# Changing a nanobody against a halocyanin domain-containing protein

The target is a halocyanin domain-containing protein from Halorubraceae, possibly a single domain of it.

Target sequence: MTASGLLRRRRFARYAGTALTISLTGCTGGEDESLPESDDTASTAEGLVDRTGQDRVTVEVGAGADGVQFAPAEIRISVGTTVIWEWTGRGGGHNVVEAEGTFVSHEDRGTTDEAGYTFEHMFDETGSYEYVCQPHAKQGMSGSVDVIA

Starting nanobody binder, numbered sequentially rather than by an antibody scheme: QVQLVESGGGLVQAGGSLRLSCAASRRTSFGLPIAWFRQAPGKEREFVAKISGLDDETTYGDSVKGRFTISRDNAEYLVYLQMDSLKPEDTAVYYCAAGNIFITRFRPEDAKYWGQGTQVTVSS

Predicted complex (target, then binder):
């Protein structure tokens, strides 16, 4: 439960990952500054997964109990990283469409449901990239890639 | 980077028809929400029609509703504006614009990419 209801965070509005929140907190202690190092899967309160320093990062398409999620949905990577979206075959037909058209898995606005299908994109510029599965966007099937130097 | 290119403008008699096309220079931009705007000399830019990037839902300006139809052709990677029952008041430069896939309203300031425009002239 969020503390006090001071602020309800929207799904991706707090992406920059600071304000937060304190949210998880129950206790505060100077000692607890030693959260897990960000050398593997550092997460913010909203599940941002840190993959910086990796050359290739995989995201599942068709994850979750209903098969209509990306997993991990929110990632941070270094510039130069290739992200590989790999279809699980669950949840019906899916695609990957970046909010401004920077990358799309199916240029004809199609989908696939074939397990093992892959789509790749190499990120050569810093920035924040939001994307959706078009047929499942209203069901919340979306993700983001935060690319840092 | 992304360029939009309108085509199909020209001179037509009142009561006639014309079809405009909007193409994106990169096919990755084809699936974005697309809107048509128009601007007559001395007037502000006016919303004409929009087609959603997610479900192809369409919206029209009051002055063209029932006469104009926006559509998407996936095979040709084009968005069309079919203009029927044209009136002299439809004379304008027509622009296509593309926006972020999350847009629900499409105002000129929401456009990410604009075309250079195509002239439509309707003679009485």
């Amino acid at each position: 439960m969020t503390a006090s209801g001071l602020l309800r965070r929207r799904r991706f509005a707090r992406y920059a990952g600071t304000a937060l929140t304190i949210s998880l907190t129950g206790c505060t202690g100077g000692e607890d500054e030693s959260l897990p190092e960000s050398d593997d899967t550092a997460s913010t309160a909203e599940g941002l997964v840190d993959r910086t320093g990796q050359d290739r990062v995989t995201v599942e398409v068709g994850a979750g109990a209903d098969g209509v999620q990306f997993a991990p949905a929110e990632i941070r990577i270094s510039v130069g990283t290739t992200v590989i979206w790999e279809w699980t075959g669950r949840g019906g037909g899916h695609n990957v469409v970046e909010a401004e058209g920077t990358f799309v898995s199916h240029e004809d606005r199609g989908t696939t449901d074939e397990a093992g299908y892959t789509f790749e994109h190499m990120f050569d510029e810093t920035g924040s990239y939001e994307y959706v599965c078009q047929p499942h966007a209203k069901q919340g099937m979306s993700g983001s890639v935060d690319v840092i130097a | 980077q992304v360029q939009l290119v309108e085509s199909g403008g020209g001179l037509v008699q009142a009561g006639g028809s014309l079809r405009l096309s909007c193409a994106a220079s990169r096919r990755t931009s084809f699936g974005l929400p697309i809107a048509w705007f128009r601007q007559a000399p001395g007037k502000e830019r006016e919303f004409v029609a929009k087609i959603s990037g997610l479900d192809d839902e369409t919206t029209y300006g009051d002055s063209v509703k029932g006469r104009f139809t926006i559509s998407r052709d996936n095979a040709e990677y084009l968005v069309y504006l079919q203009m029927d029952s044209l009136k002299p008041e439809d004379t304008a430069v027509y622009y296509c614009a593309a926006g972020n896939i999350f847009i629900t309203r499409f105002r000129p300031e929401d456009a990410k990419y604009w075309g250079q425009g195509t002239q439509v002239t309707v003679s009485s």

All structures and binding outcomes here are computer predictions, and none has been measured.

## Step 1: G31S

G31S appears to have essentially no effect on predicted binding to the target. In the binder's CDR1, G31 only grazes target R109 and Q134, whereas serine rests against target V97. A small side chain seems to fit here without offering an advantage. The parent sequence, meaning the best design so far and the basis for each change, remains the starting nanobody.

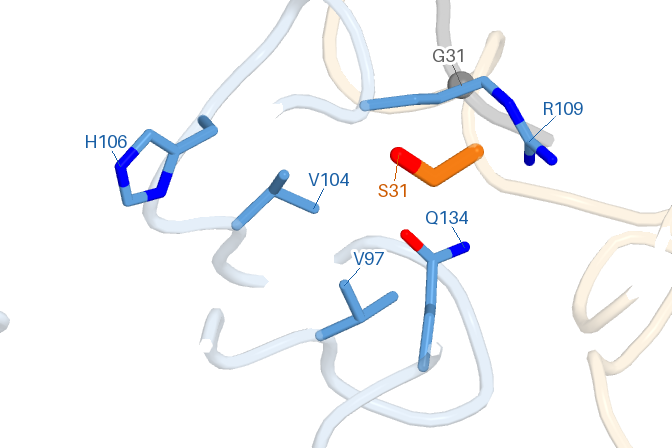
G31S with target V97, V104, H106, R109 and Q134, with the old side chain in gray, the new one in orange and target residues in blue. Only one of the repeated predictions is pictured each time, with dashes for its possible hydrogen bonds; only those that persist from model to model count as bonds in the text.

## Step 2: R27Y

Once R27Y is introduced, the predicted interaction with the target weakens sharply. R27 in CDR1 lies against target E107, while tyrosine loses that contact and only brushes target E100. Binder N100 gains contact with target E100, but binder T28 loses its hydrogen bond to the backbone of target G101. Replacing a flexible, positive side chain with a rigid ring probably unsettles the loop beside this acidic patch. R27 stays.

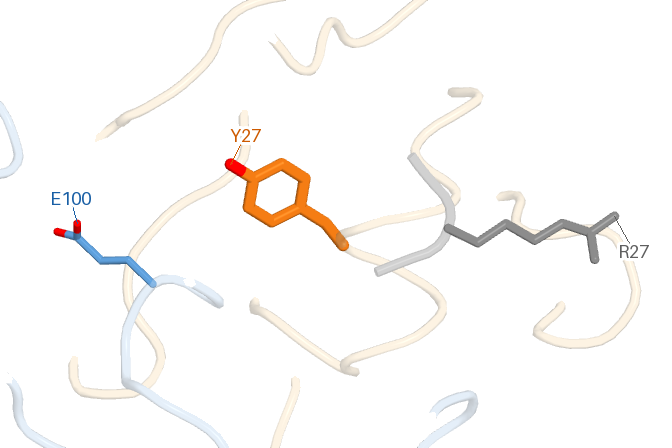
R27Y with target E100, the old binder superimposed on the new pose.

## Step 3: K112L

In this binder, K112L boosts predicted binding. K112 in CDR3 both packs against target E100 and forms a salt bridge with it; leucine keeps only the packing. An exposed salt bridge can be worth little, because both charges also interact well with water, and leucine may be a better partner for the nonpolar stem of the glutamate. K112L becomes part of the parent sequence.

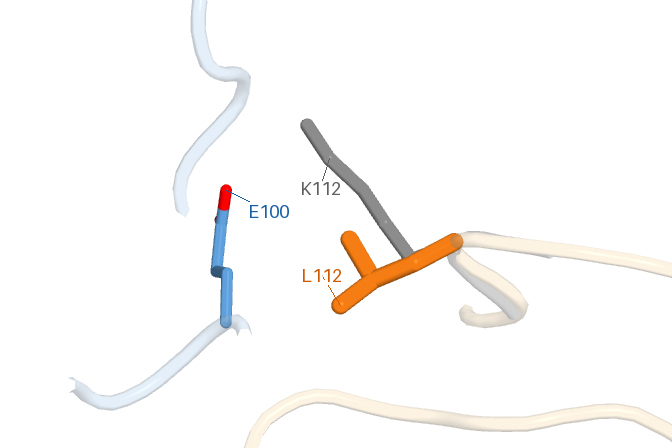
K112L with target E100, the old binder superimposed on the new pose.

## Step 4: I101T

Predicted binding with I101T worsens. I101 in CDR3 touches target V97 and A99, and its backbone hydrogen-bonds to the backbone of A99. Threonine preserves both interactions with A99 and adds a hydrogen bond to that residue's backbone, but no longer reaches V97. On this nonpolar surface, the polar bond apparently does not make up for a smaller, less hydrophobic side chain. The change is dropped.

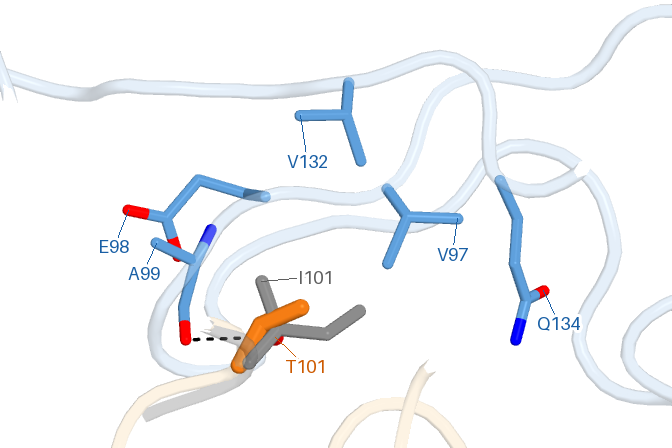
I101T with target V97, E98, A99, V132 and Q134.

## Step 5: T104L

With T104L, predicted affinity for the target stays about the same. Neither threonine nor leucine at this CDR3 position makes lasting contact with the target. Added hydrophobicity is unlikely to help when it has no surface to settle against, and the parent sequence keeps T104.

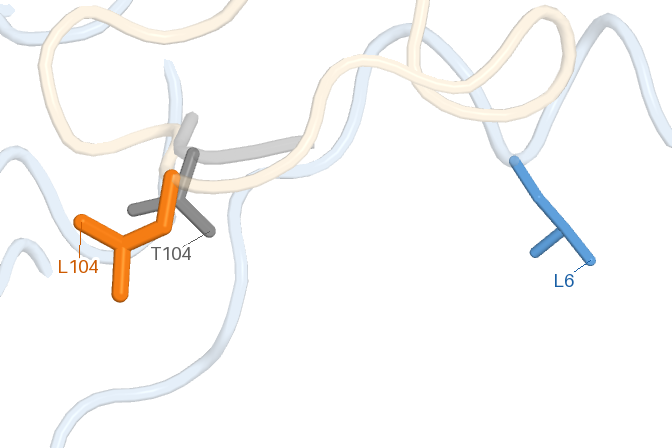
T104L with target L6.

## Step 6: I101W

For I101W, predicted binding deteriorates greatly relative to the parent sequence. Tryptophan retains isoleucine's contacts with target V97 and A99, including the backbone hydrogen bond. It also reaches target Q134 and hydrogen-bonds to the backbone of target E98, while the backbone of binder L54 bonds to Q134.

These additions do not explain the loss. The large ring may fit only at the cost of strain, a reminder that more contacts need not mean a better interface. I101 is retained.

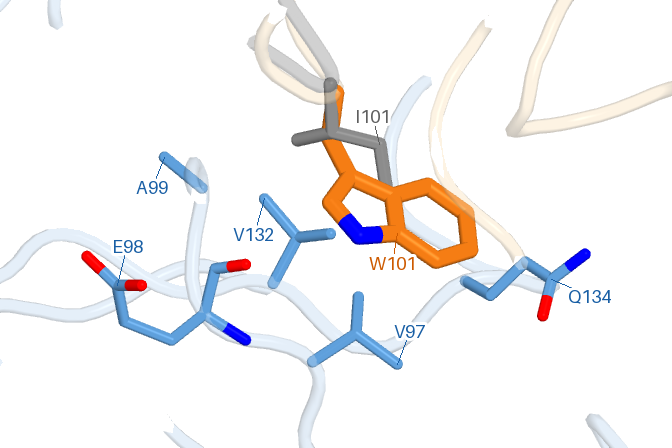
I101W with target V97, E98, A99, V132 and Q134.

## Step 7: G53V

G53V appears to impair predicted binding severely. The backbone of G53 in CDR2 hydrogen-bonds to target R109 and Q134, and valine keeps only the bond to R109. The backbone of binder G31 now bonds to Q134, and binder I101 shifts its packing from target V97 to V132. Glycine allows a close approach that a branched side chain probably obstructs, with effects reaching the other loops. The change is discarded.

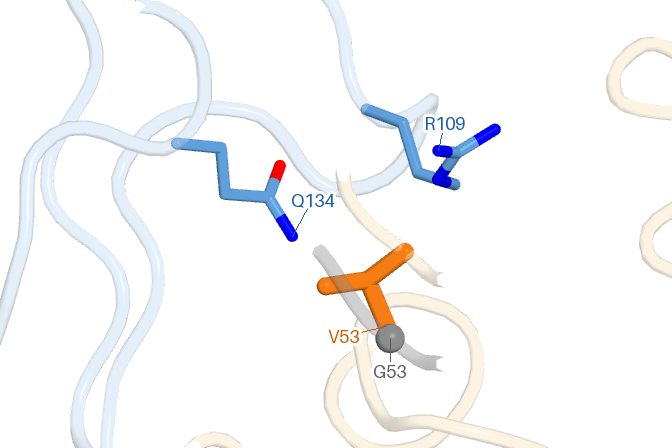
G53V with target R109 and Q134.

## Step 8: G53S

Once G53S is introduced, the modelled interaction weakens, though less than with valine. Serine preserves glycine's backbone hydrogen bonds to target R109 and Q134, and the backbone of binder G31 gains a bond to Q134. Lost contacts therefore cannot account for the result. Even a small side chain may crowd this spot, or the loop may need a backbone shape that glycine adopts more easily. G53 stays.

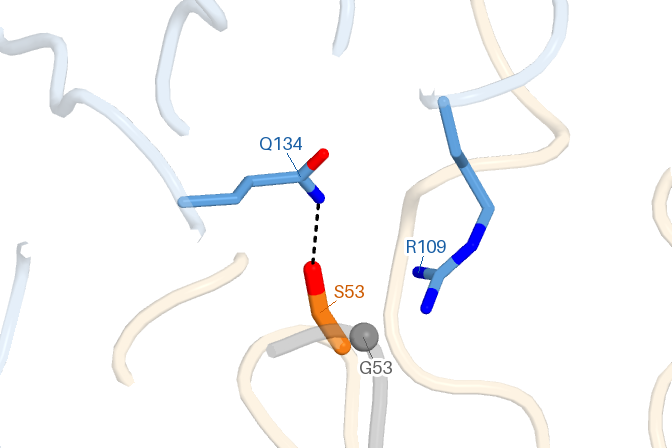
G53S with target R109 and Q134.

## Step 9: I101P

In this binder, I101P greatly reduces predicted binding. Where isoleucine sits against target V97 and A99, the proline variant has no reliable placement on the target, so its contacts cannot be read. Proline lacks a backbone NH and restricts the shape of the chain, either of which could disrupt the backbone pairing with A99. The parent sequence is unchanged.

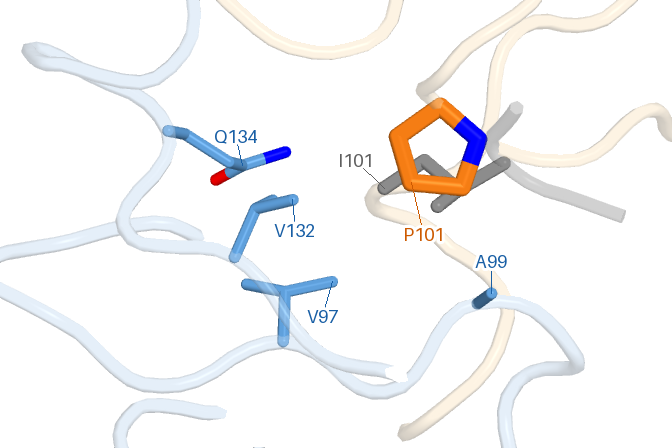
I101P with target V97, A99, V132 and Q134.

## Step 10: D110S

Predicted binding with D110S holds roughly steady. This CDR3 residue has no persistent contact with the target as either aspartate or serine. Its negative charge seems dispensable, but removing it brings no clear benefit, so D110 remains.

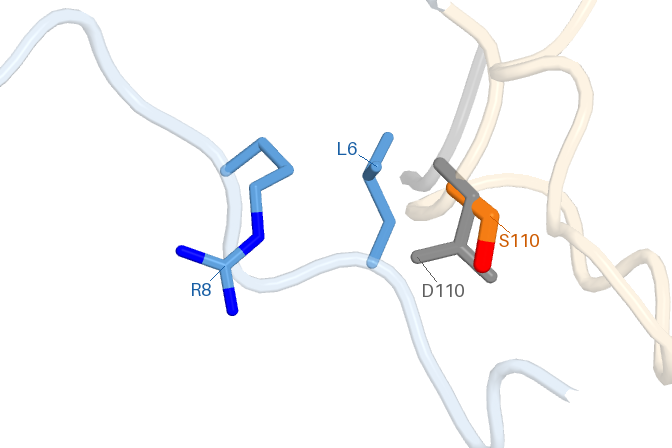
D110S with target L6 and R8.

## Step 11: I101F

With I101F, predicted affinity falls steeply. Isoleucine's packing against target V97 and A99 and its backbone bond to A99 give way to a complex that cannot be modelled with confidence. Together with threonine, tryptophan and proline, this suggests that hydrophobicity alone is not enough: the site seems to suit a medium-sized aliphatic side chain on an ordinary backbone. I101 is kept.

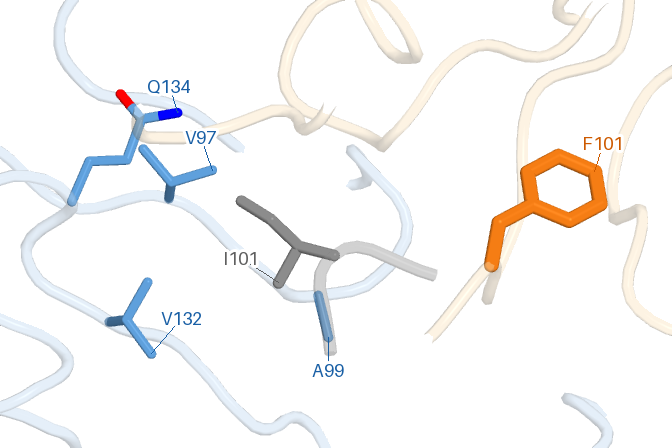
I101F with target V97, A99, V132 and Q134, the variant superimposed on the earlier design's pose.

## Step 12: R27K

For R27K, predicted binding is much the same as for the parent sequence. Lysine lies against target E107 just as arginine does. Both are long, flexible and positive, so the contrast with tyrosine suggests that these shared properties matter more than arginine's particular head group. With nothing gained, R27 stays.

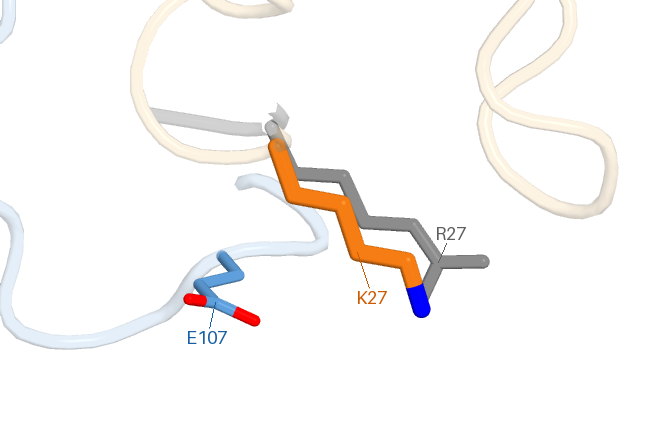
R27K with target E107.

## Step 13: D110G

D110G appears to impair predicted binding heavily. D110 has no stable target contact to lose, yet the glycine variant yields no dependable binding pose. Since serine is tolerated here, the missing charge is an unlikely cause. Glycine's extra backbone freedom may instead loosen CDR3, which needs to present I101 and F102 to the target. The change is not carried forward.

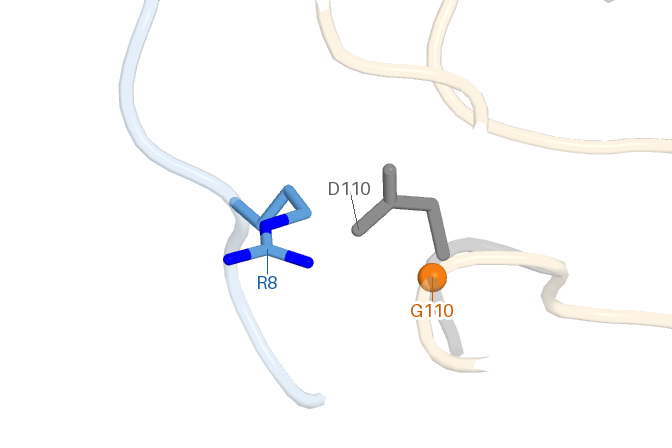
D110G with target R8, the variant superimposed on the earlier design's pose.

## Step 14: L112H

Once L112H is introduced, the predicted interaction weakens. Leucine packs against target E100, whereas histidine hardly reaches it. The flat, polar ring presumably covers the glutamate's stem less well, which agrees with the idea from step 3 that nonpolar contact is what counts here. L112 remains in the parent sequence.

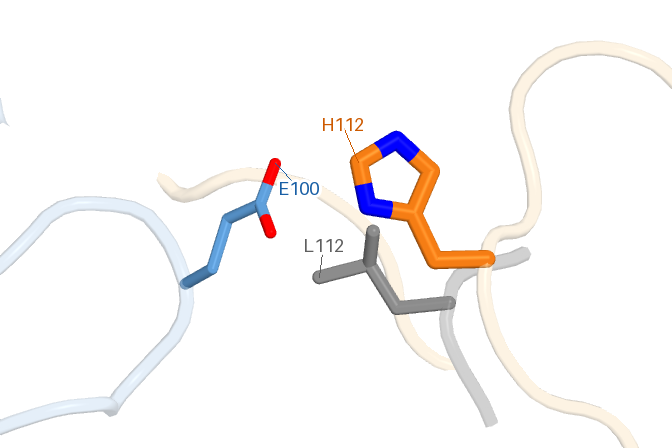
L112H with target E100.

## Step 15: S29L

In this binder, S29L boosts predicted binding. S29 in CDR1 makes no consistent contact with the target, but leucine settles against target G101, and binder R26 gains a hydrogen bond to the backbone of that same residue. A glycine leaves its backbone exposed for a neighbour to lie against, so the benefit may come from this packing, from a better-placed loop, or from both. S29L joins K112L in the parent sequence.

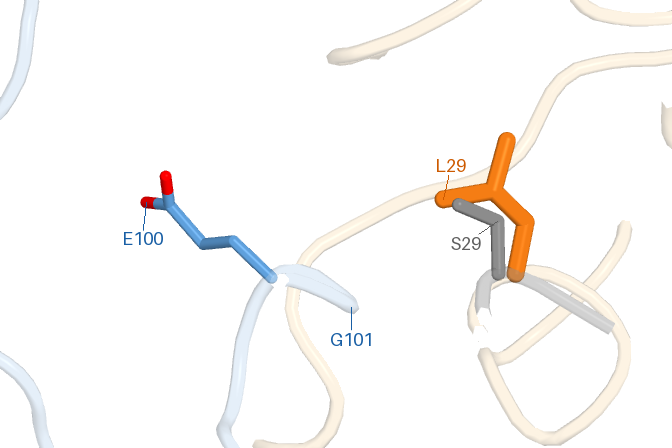
S29L with target E100 and G101.

## Step 16: N100S

Predicted binding with N100S holds at about the same level. N100 in the binder's CDR3 rests against target A99, and the shorter serine only skims it. That contact apparently contributes little, in contrast to those of its sensitive neighbour I101. The parent sequence keeps N100.

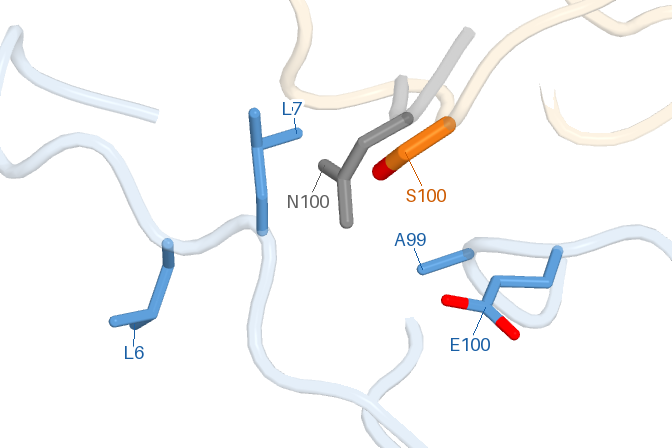
N100S with target L6, L7, A99 and E100.

## Step 17: G53Y

With G53Y, predicted affinity drops markedly. Tyrosine keeps the backbone hydrogen bond to target R109, loses the one to target Q134, and lays its side chain against target V97 and Q134. The backbone of binder L54 picks up a bond to Q134, while binder I101 loses contact with V97. The ring seems to intrude on space that CDR3 uses. As with valine and serine, glycine is preferred and stays.

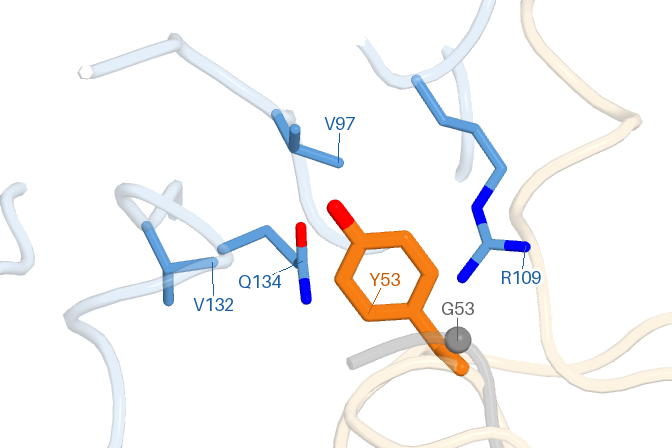
G53Y with target V97, R109, V132 and Q134.

## Step 18: P33T

For P33T, predicted binding improves relative to the parent sequence. Neither proline nor threonine at this CDR1 position is in steady contact with the target. Elsewhere, binder framework residue N74 gains packing against target R109, while binder R26, L29 and L32 all lose their contacts with target G101.

This exchange does not clearly explain the gain. Removing proline's backbone constraint may let CDR1 settle differently, and the G101 contacts that came with S29L prove dispensable in this setting. P33T is carried forward.

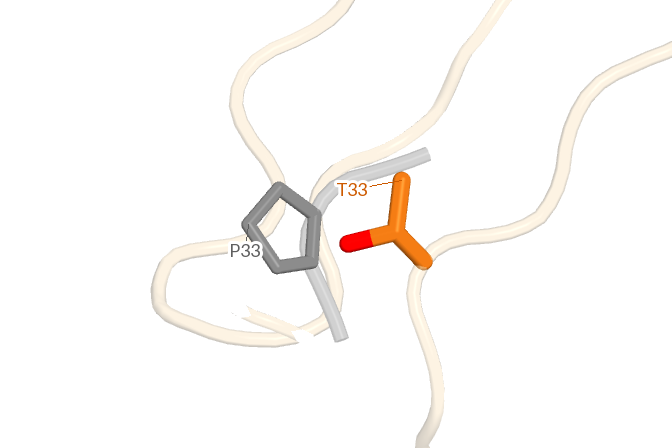
P33T, with no target residue near enough to be drawn.

## The design with S29L/P33T/K112L

The best design overall carries S29L/P33T/K112L. Its predicted binding is far better than that of the starting nanobody, and its interface is modelled with confidence.

Final sequence: QVQLVESGGGLVQAGGSLRLSCAASRRTLFGLTIAWFRQAPGKEREFVAKISGLDDETTYGDSVKGRFTISRDNAEYLVYLQMDSLKPEDTAVYYCAAGNIFITRFRPEDALYWGQGTQVTVSS

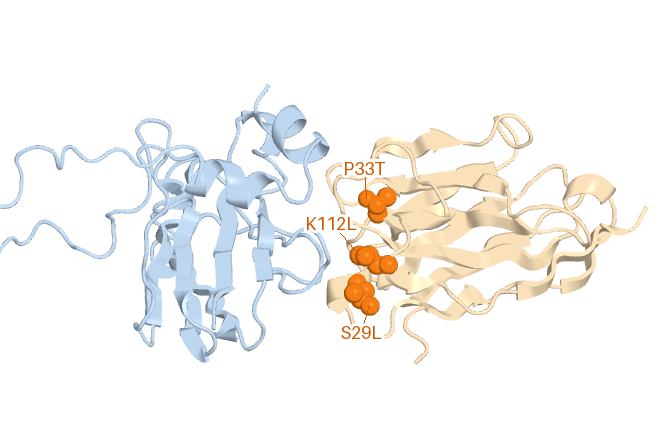
The whole final complex, with the target in pale blue, the binder in pale orange and the side chains that differ from the start as orange spheres.

## What the predictions favor for this target

The modelled interface centres on the target's loops from V97 to R109, together with V132 and Q134. Target R109 is a hub: it hydrogen-bonds to the backbones of binder G31 and G53 and to N74, forms a salt bridge with D56, and lies against F30 and, despite the like charge, R72. Binder T28 bonds to the backbone of target G101 and touches V104, L32 meets E100, Y77 covers E107 and D108, and F102 covers A99 and V132. Apart from G31 and G53, these binder positions are not varied here, so their preferences are untested.

The predictions favor glycine at binder position 53, where the backbone meets target R109 and Q134, and isoleucine at 101, which packs and pairs backbones with target A99. Position 27 suits arginine or lysine beside target E107. At 112, leucine against target E100 is preferred to lysine or histidine. Leucine at 29 and threonine at 33 are also favored, although neither holds a steady target contact in the final model and they may act through the shape of CDR1.

Serine at binder position 31, 100 or 110 and leucine at 104 make little predicted difference. The changes to avoid are an added side chain at 53; threonine, proline or a large aromatic ring at 101; tyrosine at 27; and glycine at 110. Across these steps, the predictions favor a close fit and well-shaped loops over simply adding contacts.